User: The target is a bacterial thioesterase domain-containing protein.

Target sequence: MDAQAKAETMLDRSMISGELPDPPIAQLLGVRVIAVLQGESQLELEAGPQHSNPMGTLHGGVLCDLADLAMGAAYASTLDRGETFTTLELKINFLRPVWKEKLFAVGKIVNRGRTVGMVECDITDSQGRLVAKATSTCLTLQKERHRNR

Starting binder: SRLKREAFAVAREFVDTTDPAAARRVYLRFKALVLRLLARPGEPDKDTIMLFRNGRNMARKYEDPEFFREFAR

In silico complex, binder last:
């Protein structure tokens, strides 16, 4: 076995299994994280009957969860190791009804100071039509304080 | 490093690619770069871990067992 294969095996066991970041709500809803890059995220959701309100359209709360997950992932990607965050507020506009459809959520940092940042999310369908648009305010918190110079 | 910058650029290309067949080909290029980064000695830094997580997520999307040999059975 070459050194690369051994390193990959050890890295997988020590890093991935201990740091899988799939929150239970994403698993419950069927939300998949596809990419997270330095203040941007891409998530997917296959909307189906399990997500529907009584009228058969996608429940608005599911779109809220999808957008919140996307914005949170984008914000979290900019945190340092000793930092965490919390969401202070979220606004969403529902722009188009959804029945059974694959949805794409893109979360992006709009602006980030040291402590407070604004994120946004567009949710589109498979035809590229805008289904919902959200914004959120996130607060950066320290897990551990450092006395500094 | 140059390898990390290249990996981030290919990851950006992936997120910007809408054609499914083209996106899969970009993923394969990204996968190769991530595996090379992980083969380097020492503990991976924050950027390498981020790139690895993206590779994992994409490999799940494409059901690519080579990326997850130990977990794919």

All structures and shifts in binding here are computed predictions, not measurements. What happens with K46R and F52G in the binder?

Model: The pair is predicted to boost binding and becomes the reference for later changes. In helix 3, R46 keeps the lysine's hydrogen bond to the target's L79 backbone but loses its salt bridge to D80. G52 grazes target M15, where F52 had no stable contact. The binder shifts, and its R53 loses a salt bridge to target E19, so the contacts do not explain the gain.

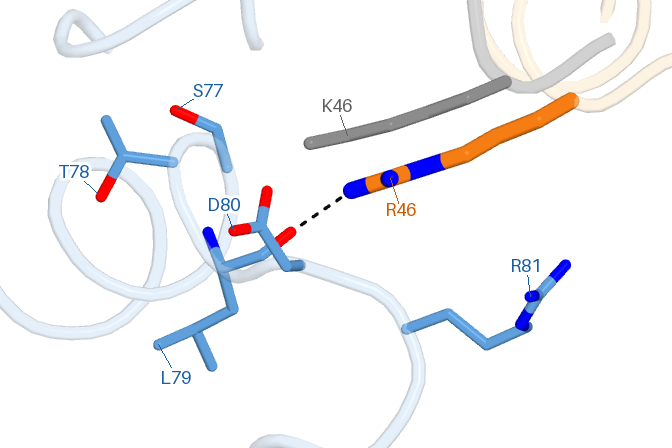
K46R near target L79 and D80, with the old side chain gray, the new one orange and target residues blue. In every panel, a dashed line is a polar contact in that particular model; some don't hold up in repeat predictions, and the text doesn't count them.

User: What about V15I, R53Q and N54S?

Model: Predicted binding is essentially unchanged, so the reference stays. In helix 1, I15 trades valine's packing and backbone hydrogen bond with target Q42 for contacts with A35, L37, S41 and V106. S54 keeps the hydrogen bond to the target's V36 backbone and adds packing against A35, while position 53 remains peripheral. Gains and losses may cancel as the binder repositions.

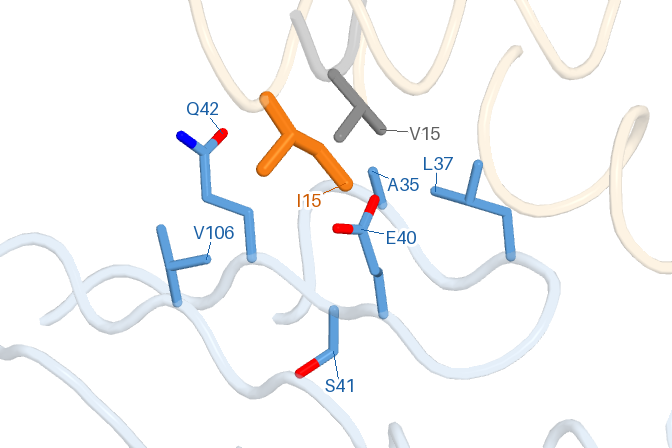
V15I among target A35, L37, Q42 and V106.

User: How does A11K fare?

Model: It is a far poorer predicted binder. A11 in helix 1 rests against target L37, and with lysine the binder cannot be placed reliably. A long, charged side chain probably fits badly against that leucine.

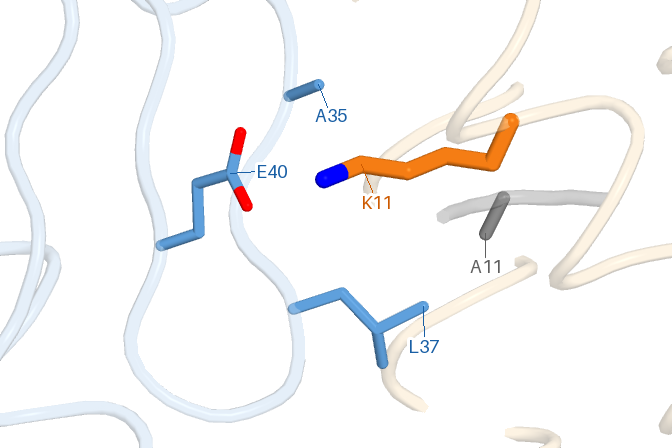
A11K beside target A35, L37 and E40.

User: And F8D, A11G and R56Q together?

Model: They are predicted to diminish binding sharply. F8 and A11 both lean on target L37, whereas D8 has no lasting contact and G11 only brushes it. Q56 exchanges a hydrogen bond to the target's L20 backbone for packing against M15. The binder shifts, gaining helix 3 contacts but losing its hydrogen bond to target Q42. Uncovering the hydrophobic L37 is a plausible cost, though no change is isolated.

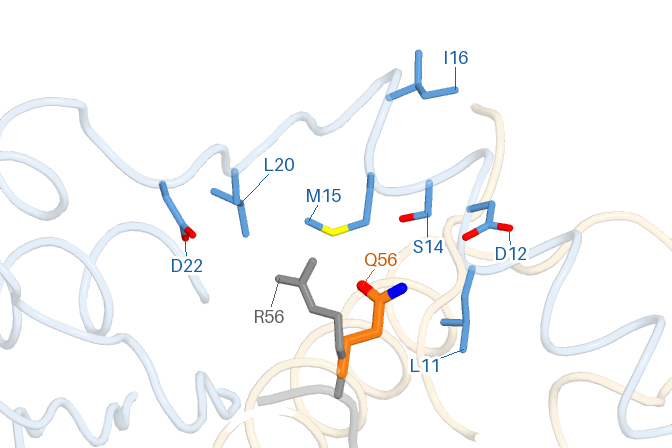
R56Q near target M15, L20 and D22.

User: What do F14H, M50R and F67E do?

Model: This variant is expected to be a much weaker binder. In the reference, F14 lies against target I34, M50 skims target V36 and Q38, and F67 has no steady partner on the target. With all three made polar or charged, no dependable binding arrangement emerges. The damage could involve the interface, the binder's fold or both.

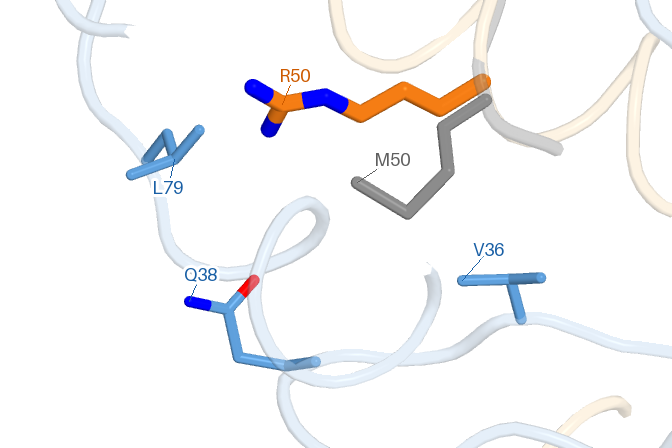
M50R, overlaid on the reference pose, near target V36, Q38 and L79.

User: How about F14Y, T48W and G52K?

Model: The result is a much poorer predicted binder. Where F14 packed against target I34, Y14 makes only glancing contact with I34, A35 and Q42. Neither W48 nor K52 engages the target steadily, and the binder moves. Tyrosine's hydroxyl may suit the nonpolar contact poorly, but the two other, bulkier replacements could also be responsible.

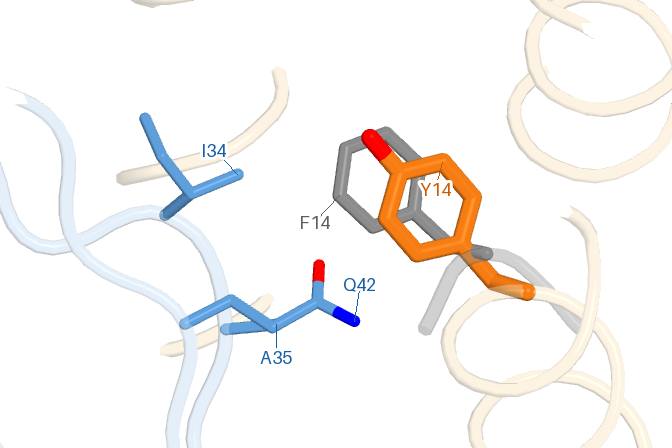
F14Y beside target I34, A35 and Q42.

User: What does R12E do alone?

Model: It is predicted to diminish binding. Both side chains reach from helix 1 to target L37, but only arginine forms a salt bridge with target E40. Replacing that attraction with a like charge is the likely cause.

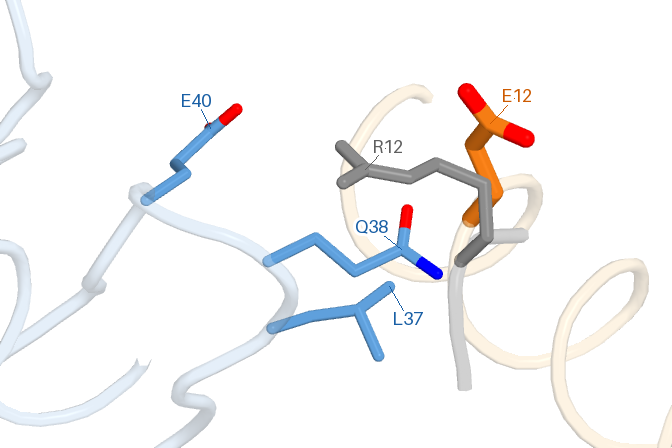
R12E near target L37, Q38 and E40.

User: And R12E combined with R56K and F71Y?

Model: That combination is expected to be a far weaker binder. In the reference, R12 pairs with target E40, R56 hydrogen-bonds to the target's L20 backbone, and F71 in helix 4 sits against target D12 and M15. The variant's placement is too uncertain to assign contacts. Since it fares worse than R12E alone, R56K, F71Y or both probably add to the loss.

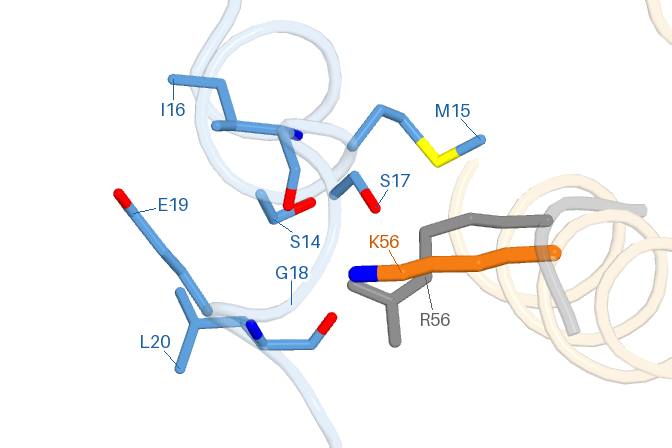
R56K, overlaid on the reference pose, near target M15, E19 and L20.

User: What comes of R53L, R56F and R60Q?

Model: They are predicted to diminish binding greatly. R53 only skims the target, but R56 bonds to the target's L20 backbone, and R60 makes a salt bridge to target D22 and a backbone hydrogen bond to target R32. Without these three helix 3 arginines, no trustworthy complex is predicted, perhaps because their charge and hydrogen bonds help position the helix.

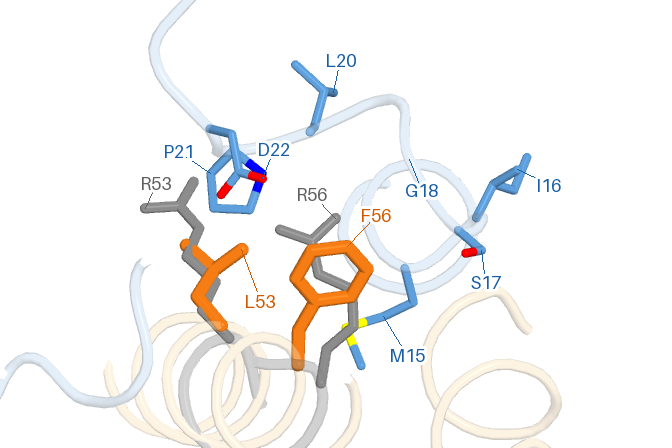
R56F and R53L, overlaid on the reference pose, near target M15, L20, P21 and D22.

User: What about V15I, D16H and N54S?

Model: This is a better predicted binder and becomes the reference. I15 retains valine's packing and backbone hydrogen bond with target Q42 while reaching A35, L37, E40 and V106. H16 hydrogen-bonds to target E40, where D16 had no stable contact. S54 keeps the bond to the target's V36 backbone and adds A35. The earlier variant with V15I and N54S came out level, so adding D16H, keeping R53 or both appear to matter.

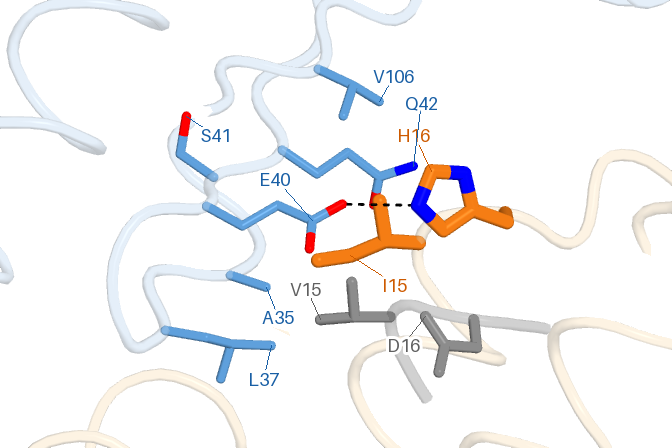
V15I and D16H among target L37, E40, Q42 and V106.

User: How does S54T compare?

Model: It is expected to be a stronger binder, and is carried forward as the reference. Threonine preserves serine's hydrogen bond to the target's V36 backbone and its contact with A35, and also meets L37. Its extra methyl group likely adds hydrophobic packing while the hydroxyl keeps its partner.

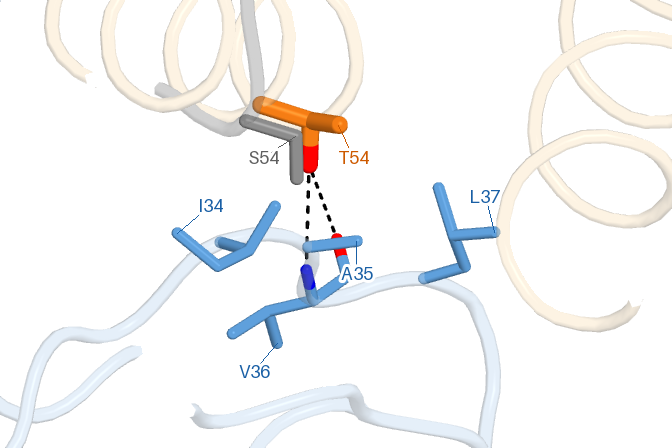
S54T beside target A35, V36 and L37.

User: What happens with R53Q and T54S?

Model: They make a poorer predicted binder. R53 rests against target M15 in the current reference, whereas Q53 merely grazes M15 and L20. S54 keeps the backbone hydrogen bond but gives up target L37. Losing threonine's methyl fits the previous result, and any separate cost of R53Q is unclear.

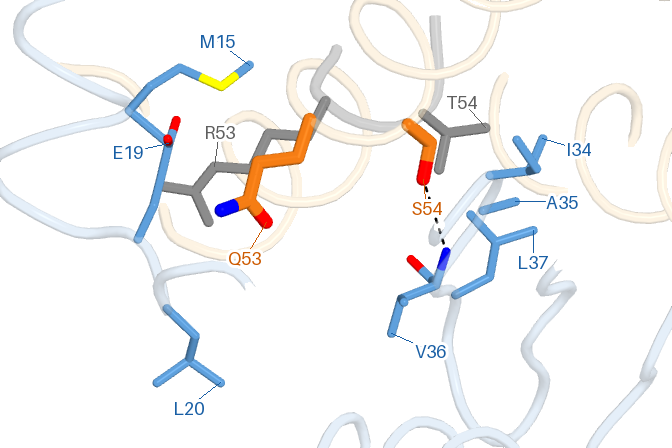
T54S and R53Q near target M15, L20, V36 and L37.

User: And Y27F alongside R53Q and T54S?

Model: This variant is expected to be a much weaker binder. Again S54 loses target L37, and Q53 loosens the contact with target M15. The steeper drop points to Y27F, yet neither residue at this helix 2 position contacts the target steadily. The contacts leave this unexplained, though the tyrosine hydroxyl might support the binder's fold.

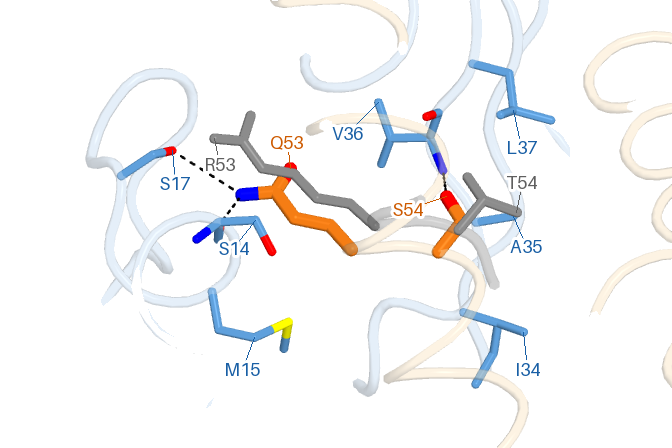
T54S and R53Q near target S14, M15, V36 and L37.

User: What do K61R and R69H give?

Model: The pair is predicted to diminish binding. Like the lysine in helix 3, R61 lies against target I34, pairs with E44 and sits near the positive K102, and it adds packing with target E44 and F104. H69 brushes target Q4, while binder R53 swaps target M15 for a hydrogen bond to S14. These contacts reveal no clear cause.

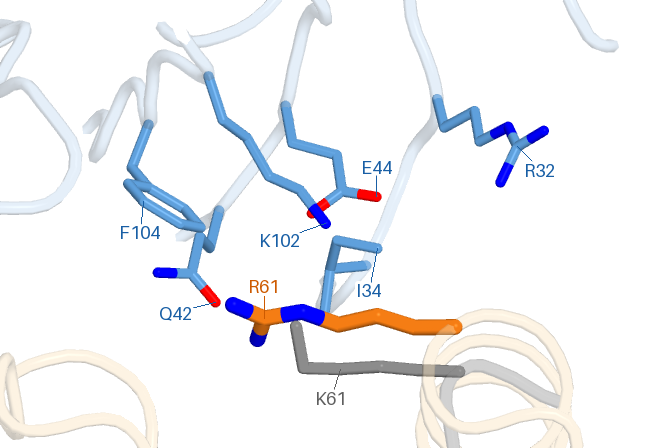
K61R among target I34, E44, K102 and F104.

User: What is the effect of M58V?

Model: It yields a far poorer predicted binder. M58 in helix 3 lightly touches target I34 and A35, and valine grazes only I34. Binder F14 also loses its packing against target I34, which suggests that the longer methionine holds F14 in place. Valine's lower preference for helices could contribute too.

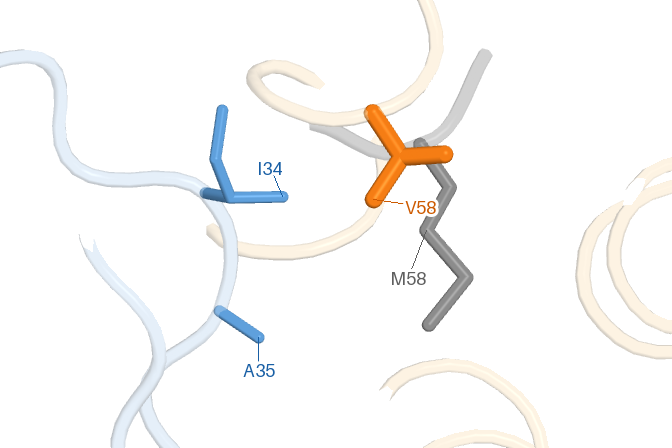
M58V beside target I34 and A35.

User: How do A11G and I49V fare?

Model: The variant is a comparable predicted binder, so the reference stands. G11 loosens alanine's contact with target L37, while V49 settles against target M15, which I49 did not. Binder H16 also gains packing with target E40. Either these effects offset each other or glycine costs little, so A11G alone is unlikely to explain the earlier large loss with F8D and R56Q.

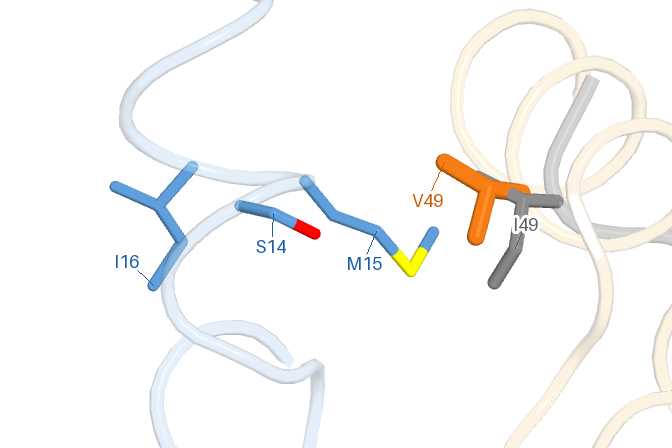
I49V near target S14, M15 and I16.

User: Which design comes out best overall, and what does this target want?

Model: The best is the reference established by S54T: SRLKREAFAVAREFIHTTDPAAARRVYLRFKALVLRLLARPGEPDRDTIMLGRTGRNMARKYEDPEFFREFAR

It carries V15I, D16H, K46R, F52G and N54T relative to the start, and is a far better predicted binder, with a confidently modelled interface.

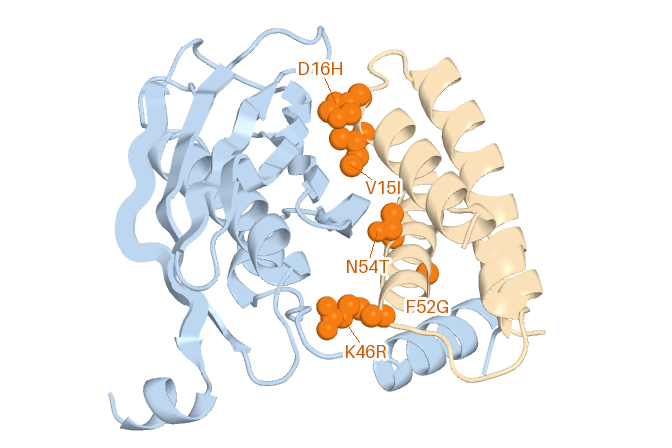
The final complex, with the target pale blue, the binder pale orange and side chains that differ from the start as orange spheres.

The predictions favor helices 1 and 3 covering the target's strand from V33 to L37, largely with nonpolar side chains. Binder F8 and a small residue at 11 meet target L37, F14 covers target I34, I15 reaches target A35 and V106, and M50 lies across target V36 to Q38. Threonine at binder position 54 is the clearest single gain, combining a hydrogen bond to the target backbone with hydrophobic packing.

Around that core, they favor binder R12 and H16 as partners for the acidic target E40, and keeping K61 opposite target E44. Binder M58 and probably Y27 are worth preserving despite little or no direct contact. The predictions disfavor lysine at binder position 11, glutamate at 12 and valine at 58. Making F8 or F14 more polar, or replacing R56 or R60, also looks risky, although that evidence comes only from combined changes.